# Reading the interface between a minibinder and a MarR regulator

The target is a MarR family DNA-binding transcriptional regulator from Clostridium.

Target sequence: MSADNIKCEALGKYISIVYRQGNAFLTKKFSKYNLSSGQYMFLIQLYAKDGLSQEELSYKLNIDKGTTARAIQKLEQEGYIIRIKDEKDKRTNRIYLTEKAKEIRIGFFDILINWNNILTSGLTEDEVEIAIMLMKKIAYNNLNETPTHIDS

Starting minibinder: GPTPEELKAKLDPLMARMRPVLRARMINLKRAADEGESEEVQAEAKAIVKELLGQLSELQEELEAITAGVPEQADLMMKVLIKVRNDAQ

Here is the predicted structure of the unmutated complex.
Amino acid sequence: MSADNIKCEALGKYISIVYRQGNAFLTKKFSKYNLSSGQYMFLIQLYAKDGLSQEELSYKLNIDKGTTARAIQKLEQEGYIIRIKDEKDKRTNRIYLTEKAKEIRIGFFDILINWNNILTSGLTEDEVEIAIMLMKKIAYNNLNETPTHIDS
Amino acid sequence: GPTPEELKAKLDPLMARMRPVLRARMINLKRAADEGESEEVQAEAKAIVKELLGQLSELQEELEAITAGVPEQADLMMKVLIKVRNDAQ
Repeated sequence: MSADNIKCEALGKYISIVYRQGNAFLTKKFSKYNLSSGQYMFLIQLYAKDGLSQEELSYKLNIDKGTTARAIQKLEQEGYIIRIKDEKDKRTNRIYLTEKAKEIRIGFFDILINWNNILTSGLTEDEVEIAIMLMKKIAYNNLNETPTHIDS
Repeated sequence: GPTPEELKAKLDPLMARMRPVLRARMINLKRAADEGESEEVQAEAKAIVKELLGQLSELQEELEAITAGVPEQADLMMKVLIKVRNDAQ
């Protein structure tokens, strides 16, 4: 077994470490807004483009319909969004930000930017660009594949 | 949707307008939290931060409009916000 195999440890270990660290940081910082993991990513999408449907949000985030519905319900309960029937297709609800959501916008993104700066501390701009390219490649590499066996 | 050149031509001036507002916000957040400052100075700094948040909200809405129709719009907005915030420091 070569030294190169030892240096190339399983990426899943480091992805897990970064995810847990980010979840801890963001959960703590977003607690003042009564937001938990699983909700803030929907707000990011809506701040970029208001009026998305639940189906559009599910697709953009690659999150299943049930999980999407629960996150939207919680955001509605906290007063961050409302649902309005689409005028052209009354079977579709469009999701809109409330004034409460708009009031926290700057502080909300401030938290995300702070995490990004922690995450990339010690990296050059070139290293950040390479890391993003590689993570996108990894994240989307198997979107259309179904596992051929189950390990459990 | 906009070409990369059209997008850059709109984003560069916006980021240039955002940087001084972000820097002023950082300064006044520190002043507002500085227990060594008088209550009057802290209150003045808090009022300034509130005004700057209004300006930043308008600038972020411009960012949303400029990036409308761009694939992965949320990713682009986040990249711009990270860059301009870091440049303001």

Every structure and change in binding described here is predicted by a computational model, not measured.

## Binder helices 2 and 3 against the target's Ile106 and Phe109

What does S57M do in the binder's second helix? It is predicted to be neutral. Ser57 only grazes the target's Arg105 and Ile106, while the longer methionine reaches the target's Lys102. Elsewhere, binder Arg25 gains contact with target Ile106, and binder Lys79 loses its salt bridge to target Glu129. These shifts bring no net benefit, so the starting design remains the parent, the design on which the next mutation is made.

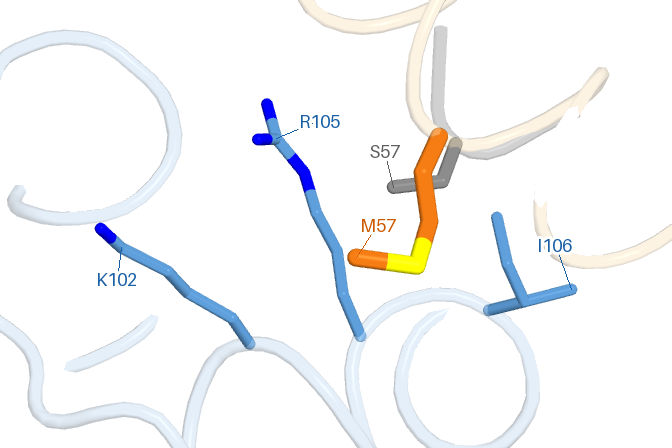
S57M, with the old side chain in gray, the new one in orange, and the target's Lys102, Arg105 and Ile106 in blue. The close-ups each come from a single predicted structure, whose polar contacts are dashed; the description keeps to bonds found in a majority of the models.

How does L81V fare in helix 3? The mutation is computed to be strongly unfavorable. In the parent, Leu81 rests against the ring of the target's Phe109. The variant cannot be placed on the target with confidence, so any explanation is an inference: valine is shorter and less suited to a helix, and it may fail to reach the ring. Leucine stays.

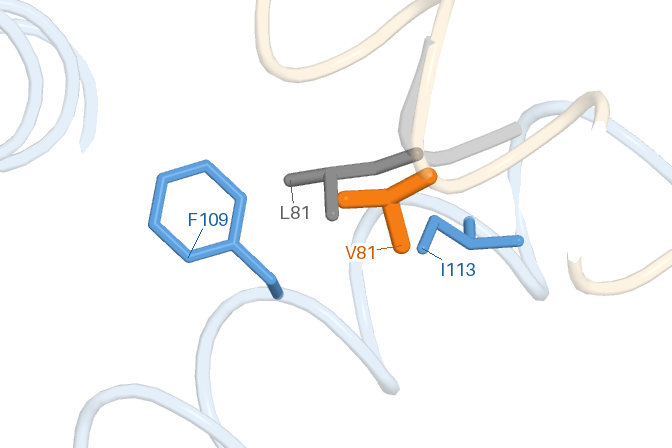
L81V laid onto the parent's pose, beside the target's Phe109 and Ile113.

What about L53T, back in helix 2? The modelled interaction gets much stronger, and this variant becomes the parent. Leu53 lies against the target's Ile106, and so does the threonine that replaces it. A smaller, partly polar side chain may fit this spot more comfortably, but the contacts alone do not explain so large a gain.

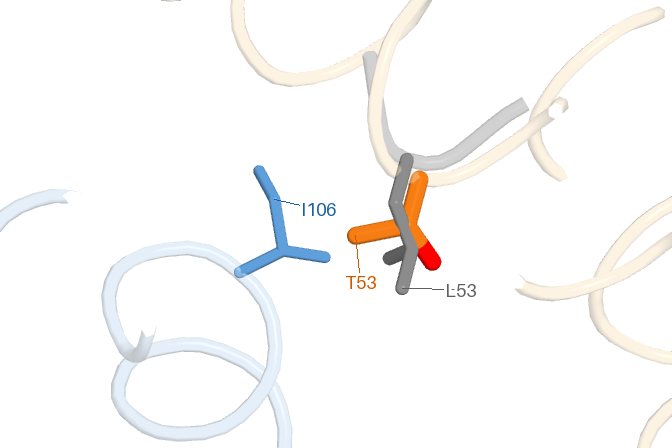
L53T next to the target's Ile106.

## The arginines facing the target's Asp110

What happens when R85A trims a long, charged side chain in helix 3? The predicted binding hardly moves, and the parent is kept. Arg85 forms a salt bridge with the target's Asp110, hydrogen bonds to that residue's backbone and to Asn114, and leans on Asp110 and Ile113. Alanine retains only the Ile113 contact.

Nearby, binder Gln60 trades packing against target Arg105 for a hydrogen bond and gains contact with Ile106. Binder Glu61 loses its salt bridge to Arg105, and binder Ile82 comes away from Ile113. Arginine's polar bonds may be worth little here overall, perhaps because water competes for the same partners.

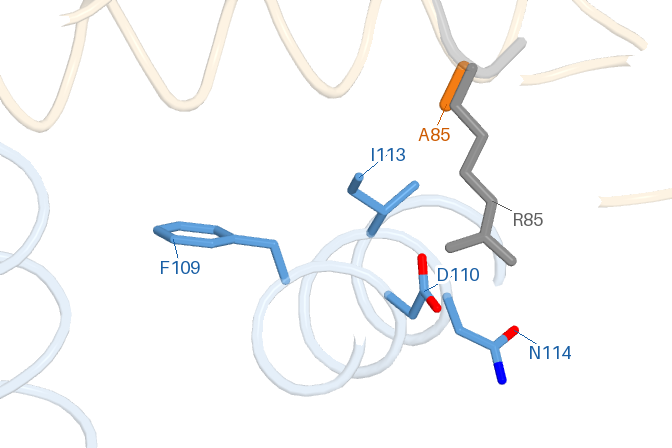
R85A with the target's Phe109, Asp110, Ile113 and Asn114.

And R25K, which exchanges one positive residue for another in helix 1? It is predicted to be highly deleterious and is dropped. Both Arg25 and Lys25 form a salt bridge with the target's Asp110, so the contacts leave the loss unexplained. Arginine's flat, branched tip may engage the carboxylate in a way that lysine's single amine cannot.

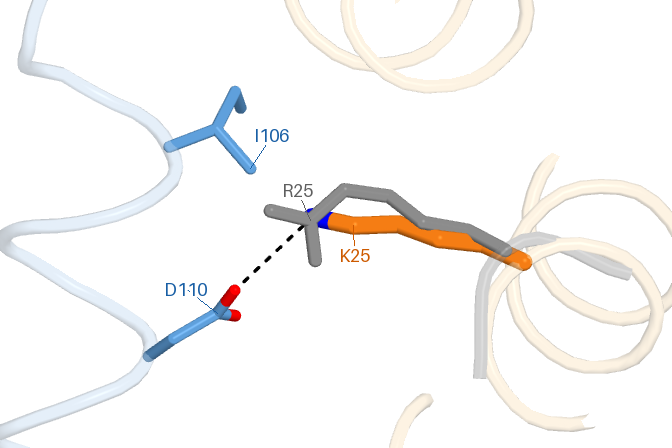
R25K near the target's Ile106 and Asp110.

## The hydrophobic stripe from target Ile106 to Ile113

What comes of removing a helix 2 side chain with L56G? The modelled interaction gets far weaker. Leu56 sits against the target's Ile106, and the glycine variant yields no reliable arrangement of the complex. Glycine offers nothing to cover the isoleucine and also tends to loosen helices, either of which could account for the result.

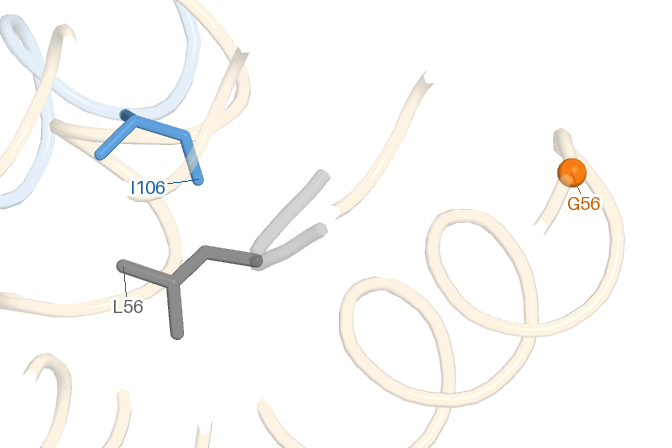
L56G superimposed on the parent's pose, with the target's Ile106.

How does helix 3 respond to M78R? This round is computed to be very unfavorable. The parent's Met78 nestles among the target's Phe109, Leu112 and Ile113, all of them hydrophobic. There is no trustworthy pose for the variant, but a likely problem is the cost of pulling a charged group out of water and into such oily surroundings. Methionine is retained.

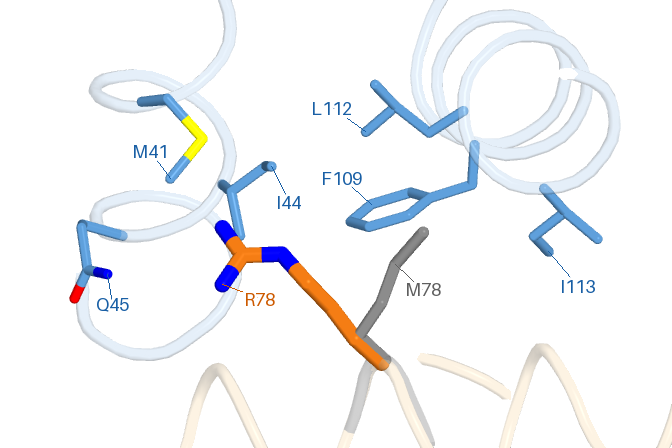
M78R laid onto the parent's pose, among the target's Met41, Ile44, Gln45, Phe109, Leu112 and Ile113.

What if position 56 takes an aromatic ring, with L56Y? The mutation is predicted to be severely deleterious, and again the binder's placement is uncertain. Tyrosine may be too bulky or rigid for the space where leucine meets the target's Ile106. With both a smaller and a larger residue faring badly, this position seems to need something close to the shape of leucine, which stays.

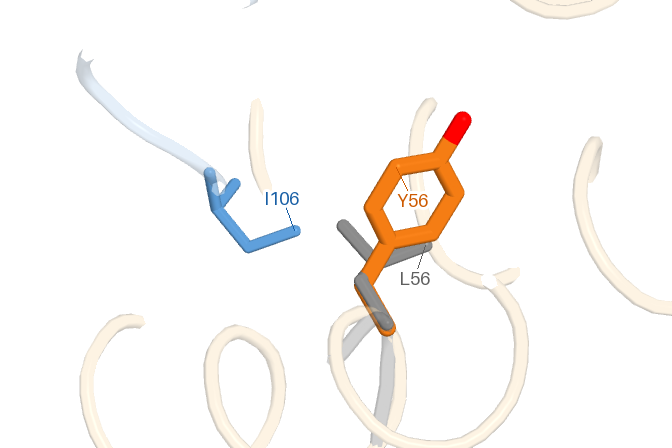
L56Y overlaid on the parent's pose, next to the target's Ile106.

## Around the target's Arg105 and Asp110

What does R25W do to the helix 1 contact? The modelled interaction gets weaker, so the parent stands. Tryptophan spreads over the target's Ile106, Gly107 and Asp110, but it cannot make arginine's salt bridge to Asp110. The bridge from binder Glu61 to target Arg105 also disappears. The added surface contact apparently does not repay the lost charge pairs.

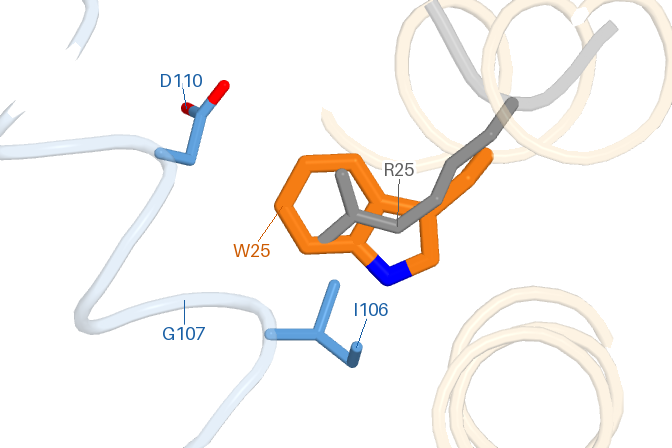
R25W against the target's Ile106, Gly107 and Asp110.

How do Q60F and E61D perform together in helix 2? The pair is computed to be favorable, and both mutations pass into the parent. Gln60 lies along the target's Arg105 and Phe109, and phenylalanine keeps those contacts while adding Ile106. Asp61 preserves the salt bridge that Glu61 makes with Arg105, although binder Glu64 loses its own bridge to that arginine.

An aromatic ring is a plausible match for this site, since even arginine has a nonpolar stem to lean on. Neither mutation is tried alone, however, so the credit belongs to the pair.

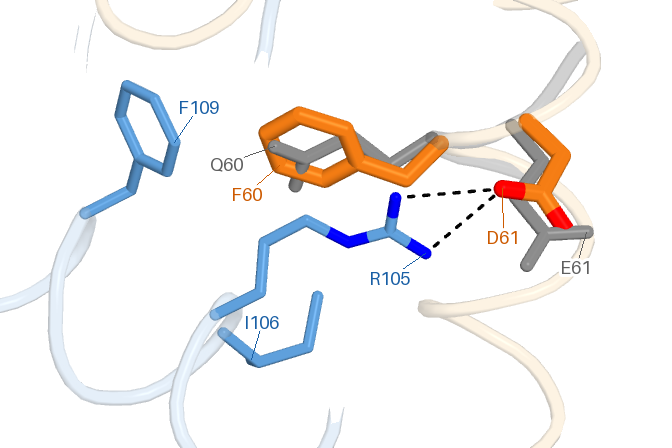
Q60F and E61D with the target's Arg105, Ile106 and Phe109.

What is the effect of R85Y in helix 3? It is predicted to be beneficial and is carried forward. Arginine's salt bridge to the target's Asp110 and hydrogen bond to Asn114 give way to a tyrosine that hydrogen bonds to Asp110 and lies across both Asp110 and Ile113. Binder Ser57 gains contact with target Ile106 as binder Arg25 loses it, and binder Met78 leaves target Leu112.

Tyrosine may suit this boundary between polar and oily surface because it offers something to each: a hydroxyl for the aspartate and a ring for the isoleucine.

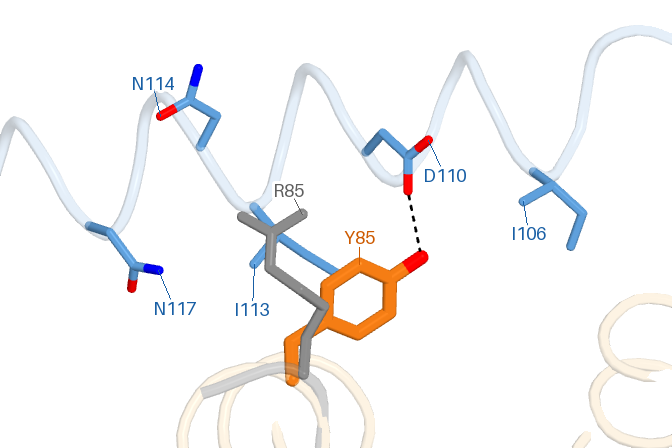
R85Y with the target's Ile106, Asp110, Ile113, Asn114 and Asn117.

Where does R25H take this parent? The modelled interaction becomes much weaker, and arginine is kept. Histidine touches the target's Ile106 but makes no salt bridge to Asp110. Binder Thr53 and Ser57 both lose contact with Ile106, while binder Met78 regains target Leu112. Lysine, tryptophan and histidine all fall short at position 25, which suggests that arginine's particular reach and geometry matter along with its charge.

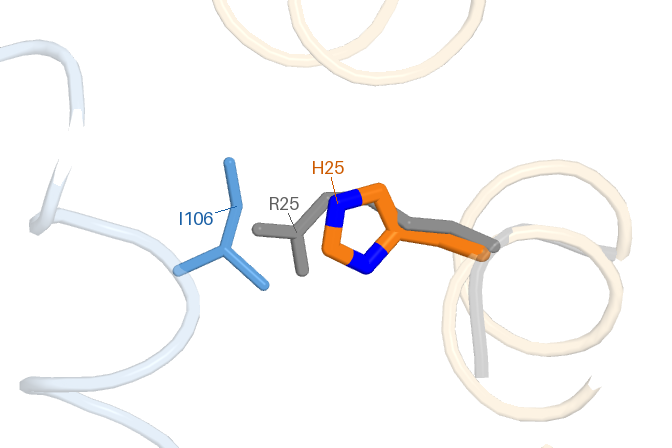
R25H beside the target's Ile106, with the parent binder laid onto the variant's pose.

## From the target's Tyr47 and Ala48 across to Asn116

What happens when E64W in helix 2 is combined with I82N in helix 3? The combination is computed to be unfavorable, and neither mutation is kept. Glu64 only brushes the target's Tyr47, Ala48, Asp50 and Arg105, whereas tryptophan hydrogen bonds to the backbone of Tyr47 and presses against Tyr47 and Phe109. Asn82 keeps isoleucine's contact with the target's Asn116 and adds a hydrogen bond to it. Binder Asp75 also gains a salt bridge to target Lys136.

These added contacts do not explain the decline. The large ring may crowd the interface, or position 82 may prefer a nonpolar residue, but this round cannot separate the two.

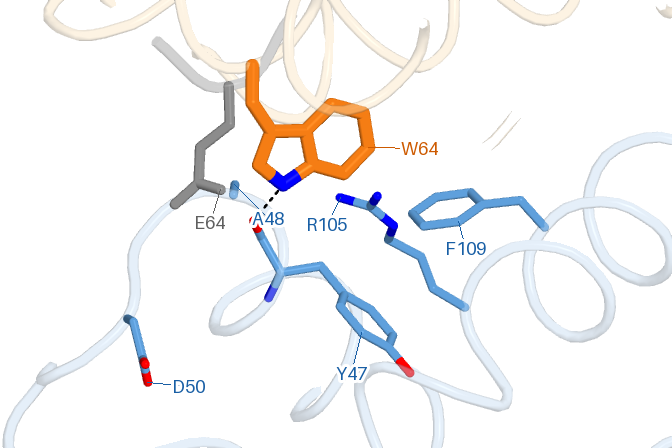
E64W among the target's Tyr47, Ala48, Asp50, Arg105 and Phe109.

What about shortening the same glutamate with E64D? The mutation is predicted to be neutral, leaving the parent as it is. Aspartate replaces glutamate's glancing contacts with a salt bridge to the target's Arg105, and binder Met77 picks up target Phe109. Arg105 already has a partner in the parent's Asp61, so another acid may have little to add.

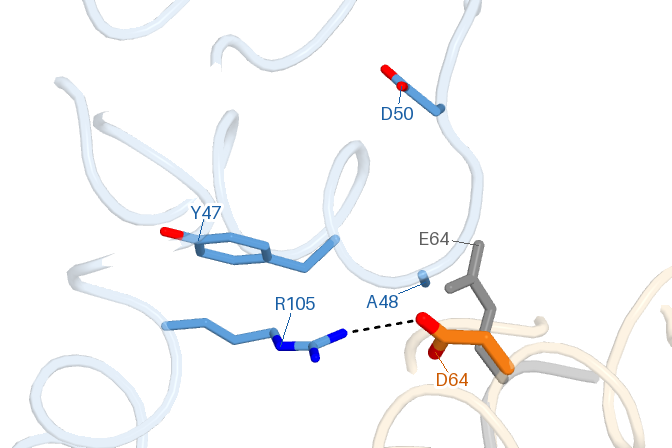
E64D near the target's Tyr47, Ala48, Asp50 and Arg105.

How does Y85I compare with the tyrosine parent? It is computed to be strongly unfavorable, so Tyr85 stays. Isoleucine still meets the target's Ile113 but gives up both the hydrogen bond and the close contact with Asp110. Binder Ser57 loses target Ile106, and binder Met78 recovers target Leu112.

Alanine at this position also touches only Ile113, yet it matches arginine in an earlier parent. One reading is that tyrosine's fit over Asp110 brings a benefit that arginine's does not, while isoleucine pays an extra cost for branching close to the helix backbone.

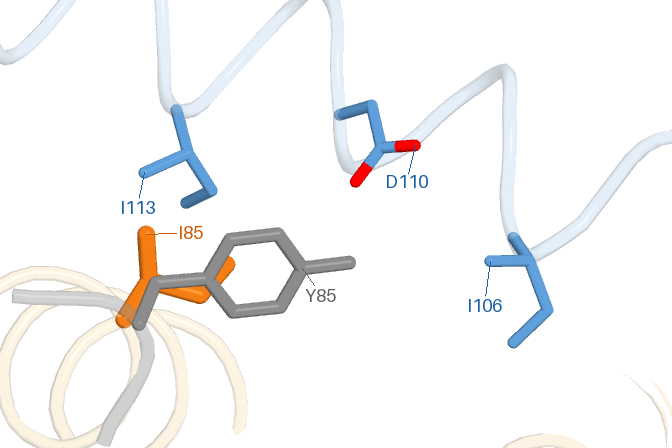
Y85I with the target's Ile106, Asp110 and Ile113.

What does Q73N change near the start of helix 3? The modelled interaction stays about the same, and the mutation is not adopted. Gln73 rests on the target's Ala48 and hydrogen bonds to its backbone. Asparagine loses that bond, but touches Ala48 and the loop residue Lys49 and hydrogen bonds to the target's Lys60.

Further hydrogen bonds form from binder Glu64 to the backbone of target Asp50, and from binder Thr67 and Ala68 to the backbone of target Ala48. Binder Ser57 slips off target Ile106. This edge of the interface appears to accept different polar arrangements about equally well.

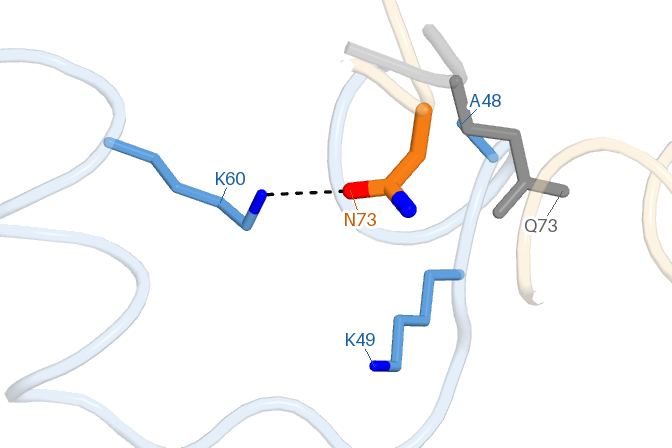
Q73N beside the target's Ala48, Lys49 and Lys60.

## The whole interface

The best design of the series carries L53T, Q60F, E61D and R85Y. Its interface is predicted with confidence, and its modelled interaction is much stronger than that of the starting design.

Final sequence: GPTPEELKAKLDPLMARMRPVLRARMINLKRAADEGESEEVQAEAKAIVKELTGQLSELFDELEAITAGVPEQADLMMKVLIKVYNDAQ

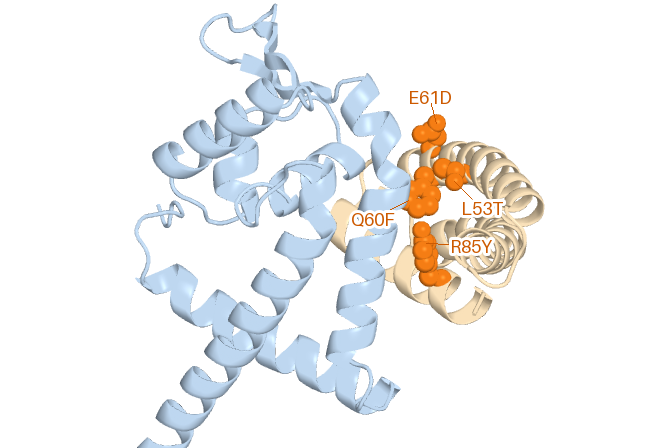
The final complex, with the target in pale blue, the binder in pale orange and the side chains that differ from the start as orange spheres.

The predictions favor a binder that covers the target's Ile106, Phe109 and Ile113 with closely fitting, mostly nonpolar side chains. On the binder, that means Leu56 against Ile106, with threonine preferred over leucine at position 53, and Met78 and Leu81 against Phe109. Binder Phe60 spans both of those target residues and is favored together with Asp61, which pairs with the target's Arg105.

Around the target's Asp110, the predictions favor arginine at binder position 25 for the salt bridge, and tyrosine at position 85 for a hydrogen bond backed by a ring over Ile113. Conservative swaps at binder positions 64 and 73 make little difference, as does methionine at 57.

The changes to avoid in the binder are glycine or tyrosine at 56, a positive charge at 78, the shorter valine at 81, isoleucine at 85, Trp64 combined with Asn82, and lysine, histidine or tryptophan at 25. Extra polar bonds around the edge bring no computed gain in these rounds, so side-chain fit along the hydrophobic stripe and beside the target's Asp110 deserves attention first.